The surface this nanobody covers brings together a helix, strands and loops, with hydrophobic side chains lying among polar ones. It belongs to a DUF6894 domain-containing protein from Alphaproteobacteria. All structures and binding effects here are computed estimates that only experiments could confirm.

Target sequence: MPRYYFRLTDGKQVFNNHKGIDLAGPAAAREDAVAFARSLAQGAVMPGFNWSGWLVSITDEHGRQVDEVPIDAVG

Starting binder: QVQLVETGGGLVQAGGSLRLSCAASGSIEDFLVVGWFRQAPGKEREFVATIASEGDVTYYADSVKGRFTISRDNGKNMVYLQMHSLKPEDTAIYYCAAFDYLFSSPRAAHRYWGQGTQVTVSS

This is the structural model for those sequences.
């Protein structure tokens, strides 16, 4: 299975733990990123944090960007 | 499963300082974000400060900027919150938290909380 990496970014700074997960393909990776973005936007994980301008960014094992999910657009 | 244990809370006069410590039972490098939250009586838990598990990225709530400093020691699996210029409105239970997402099976957002340490700031 291809491996995908997920980062949180506001375009200036990045939260990244460099862990990957094996998923069937880009559509599966996007589904996971949307679910994650939704949970962040609802404030359950980091209450009171302002996610405006933040993205969940997906890269593949070759470092290529696969997708991005705006956190404030999924809520 | 990760356990987080906070220490360093107590009673302090306004203008005083405290340093909170959070010991993690697992490697803090395995999380996306670690940080501190607080809950005053009758209020919802609120964000105080976070630090990326890697790199030098930190974020602070506006109410604590310039007064609190978050730091970590990955070798000891410790996260710290240095608090200066404390105010009565800083009175709360302070919780250490670690956050991971999408990296565990089954895939779910996981948030781990400590039991909390009380900080009371008297005027």
């Amino acid at each position: 299975m291809p491996r995908y990496y997920f980062r949180l970014t506001d375009g200036k700074q990045v939260f990244n733990n460099h862990k990957g997960i094996d998923l069937a393909g880009p559509a599966a990776a996007r589904e996971d990123a949307v679910a994650f973005a939704r949970s962040l936007a609802q404030g359950a994980v980091m209450p009171g944090f302002n996610w405006s301008g933040w993205l969940v960014s997906i890269t593949d094992e070759h470092g290529r960007q696969v997708d991005e999910v705006p956190i404030d657009a999924v809520g | 499963q990760v356990q987080l244990v906070e220490t360093g809370g107590g009673l302090v006069q306004a203008g005083g300082s405290l340093r909170l410590s959070c010991a993690a039972s697992g490697s803090i490098e395995d999380f996306l974000v670690v940080g501190w939250f607080r809950q005053a009586p009758g209020k919802e838990r609120e964000f105080v400060a976070t630090i990326a598990s890697e790199g030098d990225v930190t974020y602070y709530a506006d109410s604590v900027k310039g007064r609190f400093t978050i730091s970590r020691d990955n070798g000891k699996n410790m996260v710290y919150l240095q608090m200066h210029s404390l105010k009565p409105e800083d009175t709360a239970i302070y919780y250490c938290a670690a956050f991971d997402y999408l990296f565990s099976s089954p895939r779910a957002a996981h948030r781990y909380w400590g039991q909390g340490t009380q900080v009371t700031v008297s005027s």

Residues are numbered sequentially along each chain. Each mutant is built on, and compared with, the best design so far, called the incumbent.

## Mutant 1

The binder's first changes are Leu32→Ile/Ser104→Asp. Leu32, in CDR1, rests against target Leu8, Phe15, Asn16 and Phe36, while Ser104, in CDR3, grazes target Ile21. Carrying both, the binder is predicted to bind like the incumbent, which stays. Isoleucine keeps the three hydrophobic partners, probably the ones that matter, and the aspartate finds no lasting contact.

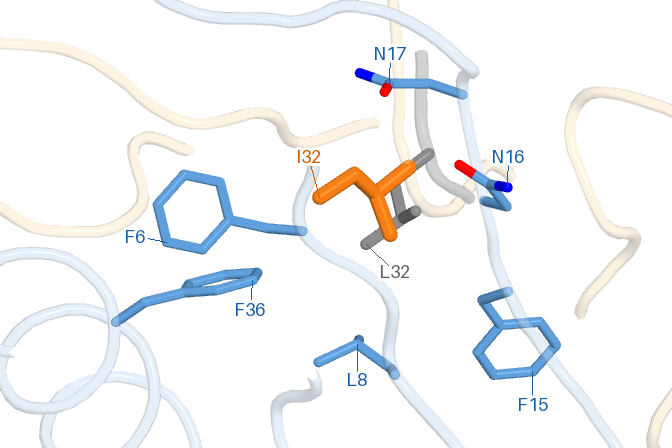
Leu32→Ile near target Leu8, Phe15 and Phe36, with the old side chain gray, the new one orange and target residues blue. Here and below, any dashes link polar atoms that lie close in one sampled model; the description keeps to bonds found in a majority of the models.

## Mutant 2

In Thr50→Leu/Arg111→Leu, the CDR2 threonine touches target Met46, and the CDR3 arginine hydrogen-bonds to the backbone of target Ala44. With these changes, predicted affinity stays about where it was. Leu50 adds target Phe49 and Leu111 meets target Val45, so new packing may offset the lost bond. Neither is kept.

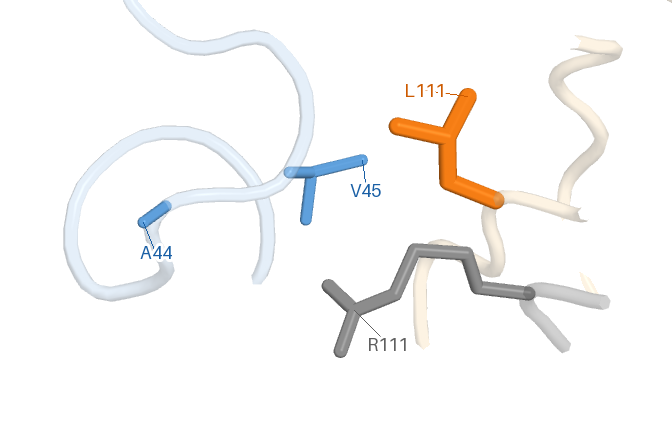
Arg111→Leu beside target Ala44 and Val45.

## Mutant 3

Tyr101→Pro/Arg111→Leu replaces a CDR3 tyrosine lying against target Phe36, along with the arginine bonded to target Ala44. Versus the incumbent, the pair is expected to bind about equally well and is set aside. Proline still reaches Phe36, and Leu111 again meets target Val45. In this pose, a smaller nonpolar residue apparently suffices at 101.

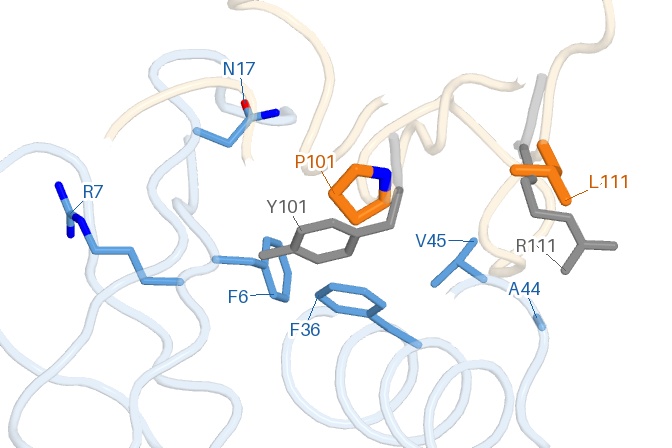
Tyr101→Pro/Arg111→Leu with target Phe36, Ala44 and Val45.

## Mutant 4

Ala52→Arg/Phe99→Gly alters a CDR2 alanine touching target Phe15 and a CDR3 ring touching target Val45. Carrying these, the binder is predicted to bind worse, and they are dropped. The complex cannot be modelled reliably. Arginine may crowd a spot that fits alanine, or glycine may leave a cavity, but the effects cannot be separated.

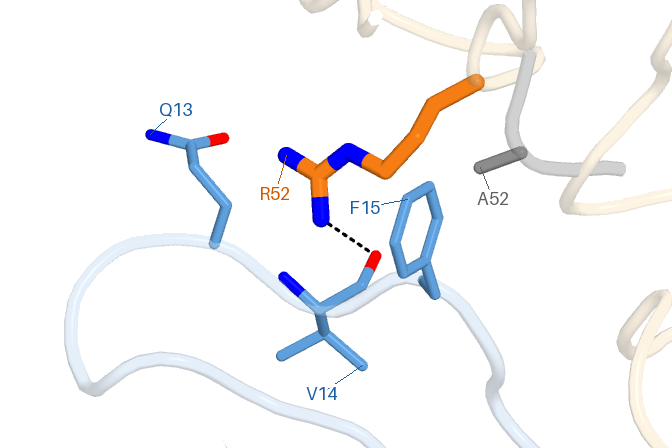
Ala52→Arg beside target Gln13, Val14 and Phe15.

## Mutant 5

Leu32→Pro/Phe99→Glu changes the binder residues that meet the target around Phe15 and Phe36, and at Val45. With this pair, predicted affinity falls and the incumbent stays. Again no dependable pose emerges. Proline could distort CDR1, and glutamate would bring charge to a hydrophobic contact; either might be responsible.

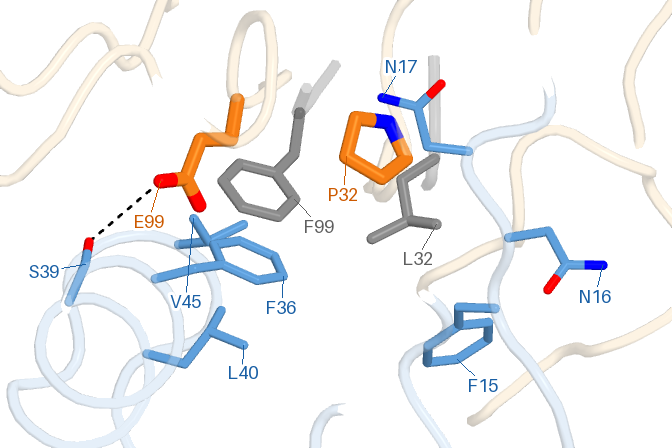
Leu32→Pro/Phe99→Glu with target Phe15, Phe36 and Val45.

## Mutant 6

Phe31→Leu shrinks a CDR1 residue that only brushes target Asn17. Versus the incumbent, it binds about equally well in the model and is not adopted. Leucine brushes Asn17 too, suggesting that little depends on the ring here.

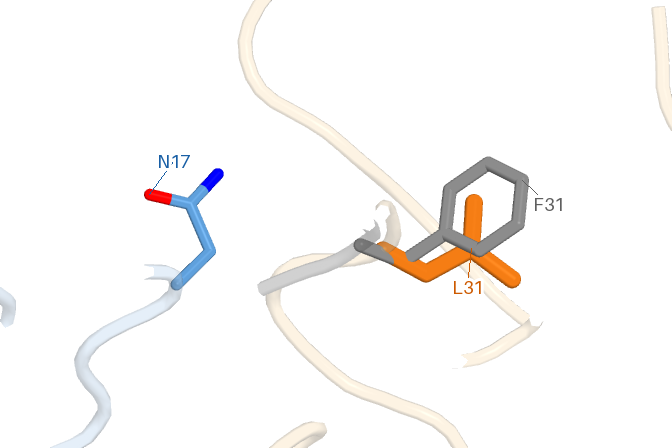
Phe31→Leu near target Asn17.

## Mutant 7

Tyr101→Leu/Arg107→Ala removes the binder's ring on target Phe36 and a CDR3 salt bridge to target Asp32. Carrying both, the binder is expected to bind like the incumbent, which remains. Leucine maintains the Phe36 contact, while alanine has no steady partner. The bridge seems dispensable, perhaps because water competes well for surface charges.

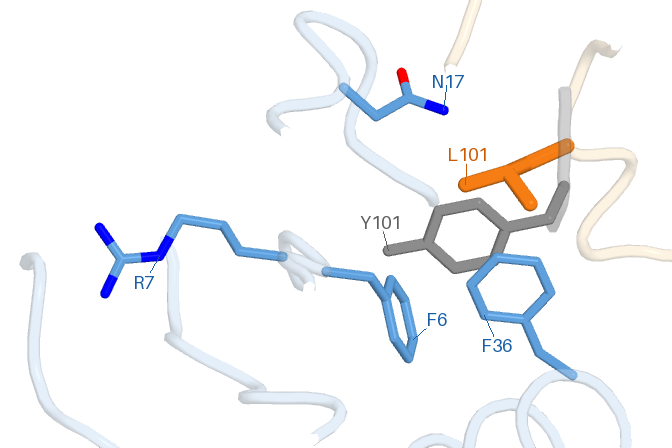
Tyr101→Leu near target Phe6, Asn17 and Phe36.

## Mutant 8

Leu32→Ile/Glu54→Gln revisits the leucine on target Phe15 and Phe36 and neutralizes a CDR2 glutamate hydrogen-bonded to target His18. With these changes, computed affinity holds roughly steady, and neither is retained. Isoleucine preserves both aromatic partners, while glutamine only skims target Asn17 and His18. That hydrogen bond appears to contribute little.

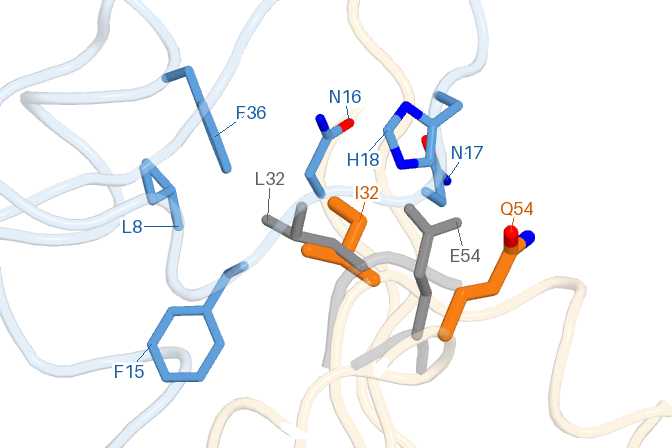
Leu32→Ile/Glu54→Gln with target Phe15, His18 and Phe36.

## Mutant 9

Tyr101→Phe/Leu102→Val takes the hydroxyl from the ring on target Phe36 and shortens a CDR3 neighbor that has no regular partner. Versus the incumbent, predicted binding is about equal, so the starting design stands. Phe101 adds target Phe6 and Asn17, and Val102 remains unengaged. Binder Arg107 and Arg111 lose their polar links, possibly cancelling any gain.

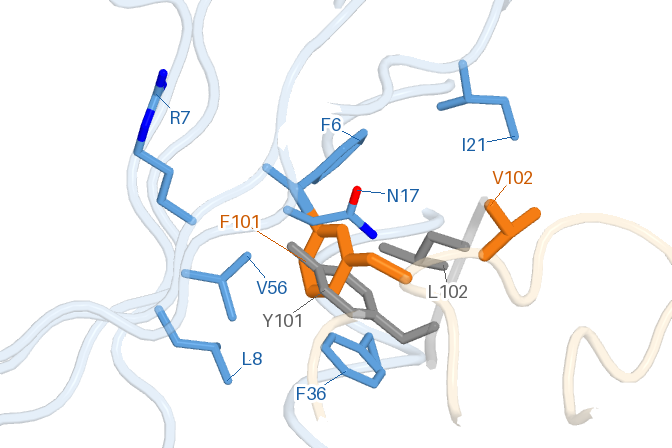
Tyr101→Phe/Leu102→Val with target Phe6, Asn17 and Phe36.

## Mutant 10

In Val57→Phe/Asp100→Gln, the CDR2 valine touches target Gln13 and Phe15. The CDR3 aspartate hydrogen-bonds to target Asn17 and forms a salt bridge with target Lys19. Carrying the pair, the binder is predicted to bind better and becomes the incumbent.

The pose shifts. Phe57 lies against target Phe15, Met46, Phe49 and Trp54, Gln100 makes no lasting contact, and binder Tyr101 gains a hydrogen bond to the backbone of target Phe36. Burying a ring among aromatic residues plausibly outweighs the lost polar links, although this mutant cannot divide the credit.

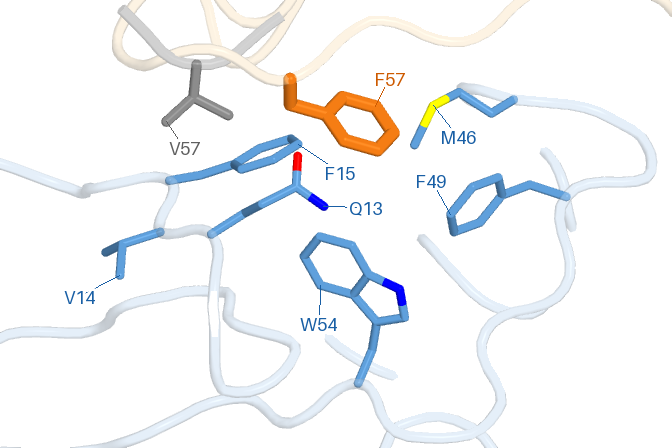
Val57→Phe among target Phe15, Met46, Phe49 and Trp54.

## Mutant 11

Val33→Phe enlarges a CDR1 residue that touched target Phe15 in the starting design. With this change, predicted affinity rises, and it is carried forward. The ring reaches target Leu8, Val45, Met46 and Trp51, probably filling hydrophobic space that valine could not. Binder Phe99 also gains target Leu40, although binder Tyr101 loses its backbone bond.

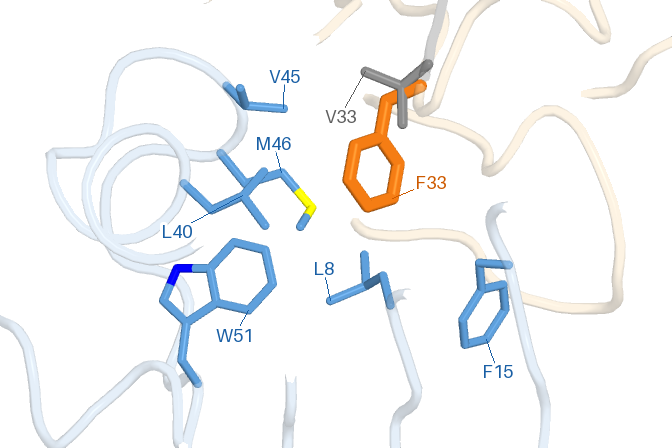
Val33→Phe among target Leu8, Val45, Met46 and Trp51.

## Mutant 12

Tyr101→Leu now comes alone, replacing a tyrosine that lies along the target helix at Ala35, Phe36 and Ser39. Versus the incumbent, it is predicted to bind worse and is discarded. Leucine touches target Phe6 and Phe36, the pose moves, and binder Phe33 and Phe99 lose target Trp51 and Leu40, respectively. Mutant 7 tolerated this change, but the tyrosine now covers more of the helix and may brace the new pose.

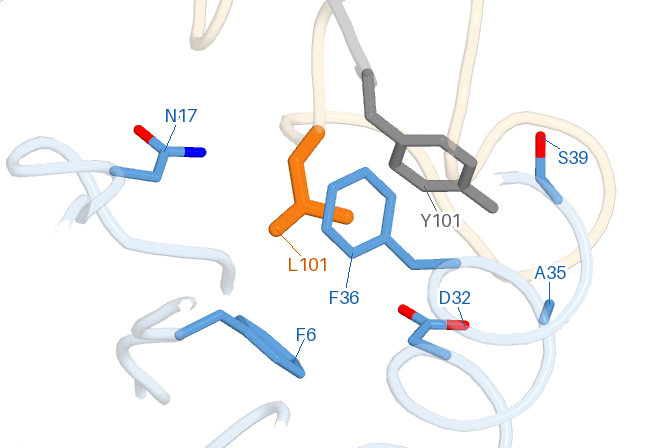
Tyr101→Leu with target Phe6, Ala35, Phe36 and Ser39.

## Mutant 13

Phe99→Leu trims the binder's ring on target Leu40 and Val45. Carrying it, the binder is expected to bind worse, so phenylalanine stays. Leucine holds Val45 and picks up target Phe36 but misses Leu40, while binder Phe33 slips off target Trp51. Hydrophobicity alone seems insufficient here, and the ring's size and shape probably count, consistent with mutants 4 and 5.

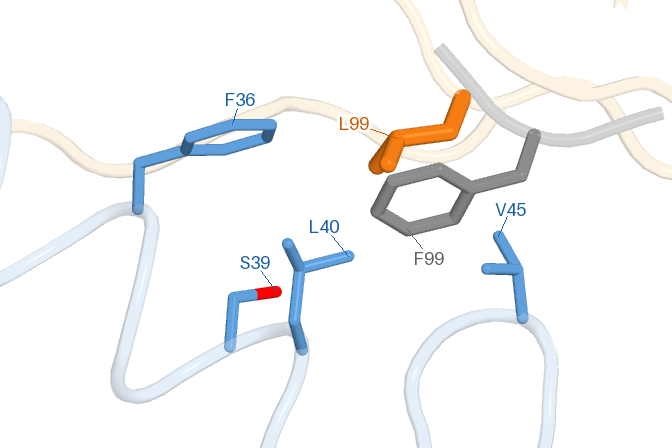
Phe99→Leu with target Phe36, Leu40 and Val45.

## Mutant 14

Ser104→Tyr/Ala108→Lys enlarges two CDR3 residues, the first grazing target Ile21 and the second lacking a steady partner. With both, modelled affinity is about unchanged, and the incumbent stays. Tyr104 settles against Ile21, Lys108 remains free, and binder Phe33 loses target Trp51. Extra packing at the edge may merely balance that loss.

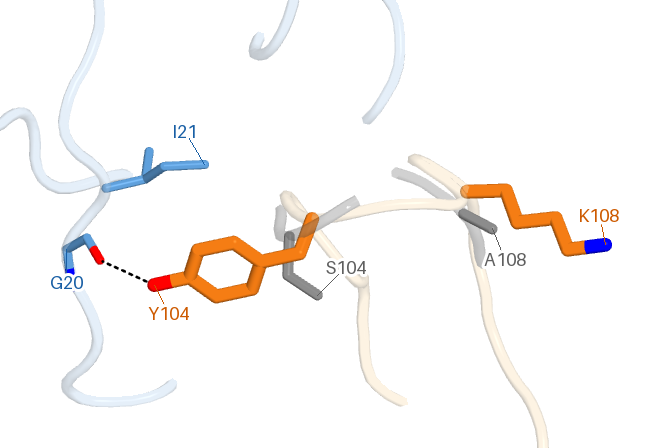
Ser104→Tyr/Ala108→Lys with target Gly20 and Ile21.

## Mutant 15

Phe31→Leu/Ala108→Lys combines changes at two binder positions that have no stable target contact in the incumbent. Versus that design, the pair is predicted to bind better and becomes the new incumbent.

Leu31 only grazes target Phe15, and Lys108 target Asp32, which hardly explains the gain. The effect may be indirect, since binder Phe99 gains target Ser39 and binder Tyr101 recovers its bond to the backbone of target Phe36. Both changes appeared earlier in neutral mutants, and neither can be credited alone.

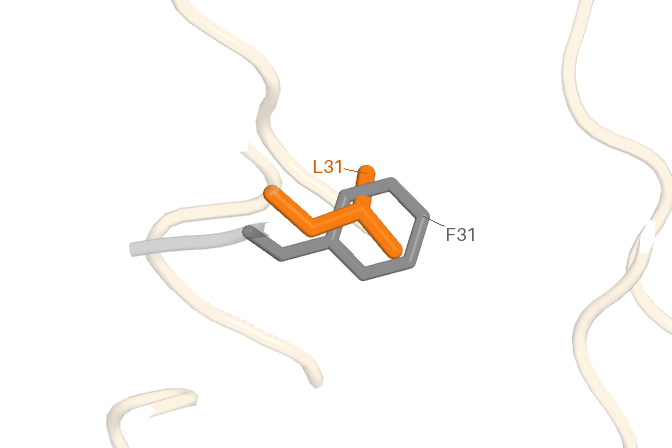
Phe31→Leu, with no target residue close enough to be drawn.

## Mutant 16

Leu32→Phe/Ser53→Gly changes the leucine on target Phe15 and Phe36 and a CDR2 serine without a steady partner. Carrying both, the binder is predicted to bind far worse, and they are rejected. Phe32 adds target Leu40, Gly53 skims target Val14, and binder Phe99 loses target Ser39. These contacts do not account for so large a drop; the ring may crowd its neighbors, or glycine may loosen CDR2.

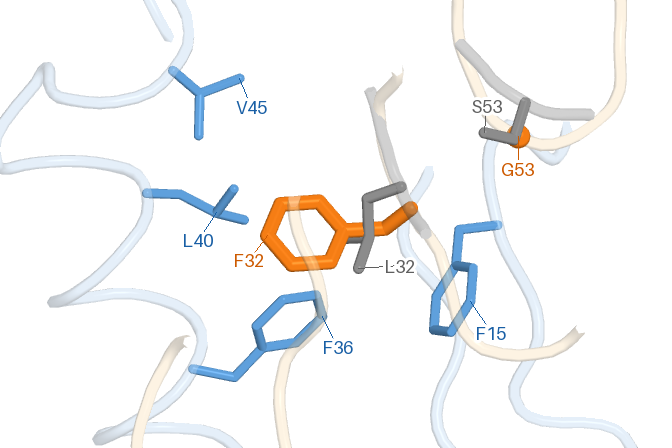
Leu32→Phe/Ser53→Gly with target Phe15, Phe36, Leu40 and Val45.

## Mutant 17

Phe57→Ser removes the CDR2 ring now seated on target Val14, Met46, Phe49 and Trp54. With this change, predicted affinity falls sharply, and the incumbent stays. Serine just brushes target Gln13 and the pose shifts. A small polar side chain presumably cannot cover this hydrophobic patch, which supports a major role for the ring introduced in mutant 10.

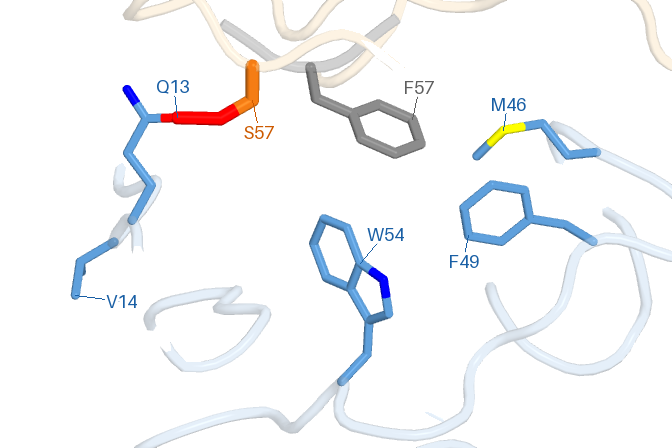
Phe57→Ser with target Val14, Met46, Phe49 and Trp54.

## What the target asks of a binder

The best design is mutant 15, which carries Phe31→Leu/Val33→Phe/Val57→Phe/Asp100→Gln/Ala108→Lys. It is predicted to bind far better than the start, with a confidently modelled interface.

Final binder: QVQLVETGGGLVQAGGSLRLSCAASGSIEDLLFVGWFRQAPGKEREFVATIASEGDFTYYADSVKGRFTISRDNGKNMVYLQMHSLKPEDTAIYYCAAFQYLFSSPRKAHRYWGQGTQVTVSS

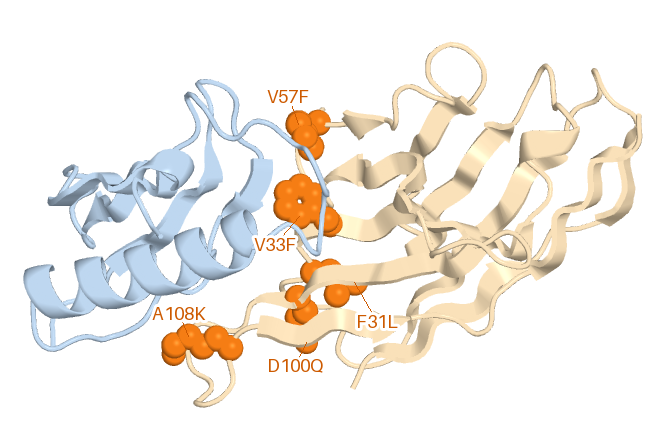
The whole final complex, with the target pale blue, the binder pale orange and the side chains that differ from the start as orange spheres.

The predictions favor aromatic side chains at four binder positions. Phe33 covers target Leu8, Val14, Val45, Met46 and Trp51, and Phe57 covers target Val14, Met46, Phe49 and Trp54. Phe99 meets target Ser39, Leu40 and Val45, while Tyr101 lies against target Phe36 and Ser39. Around them, binder Phe37, Phe47, Thr50 and Tyr59 contact the target loop from Met46 to Phe49, and binder Phe103 reaches target Phe6, Asn17 and Phe36.

At binder position 32, against target Phe15 and Phe36, the predictions favor a medium aliphatic residue such as leucine. The salt bridges and side-chain hydrogen bonds that were tested appear negotiable. The changes to avoid are a small polar residue at 57, loss of the ring at 99, and leucine at 101 once the rings at 33 and 57 are in place. Proline or phenylalanine at 32, arginine at 52 and glycine at 53 also warrant caution, although each was tried only alongside another change.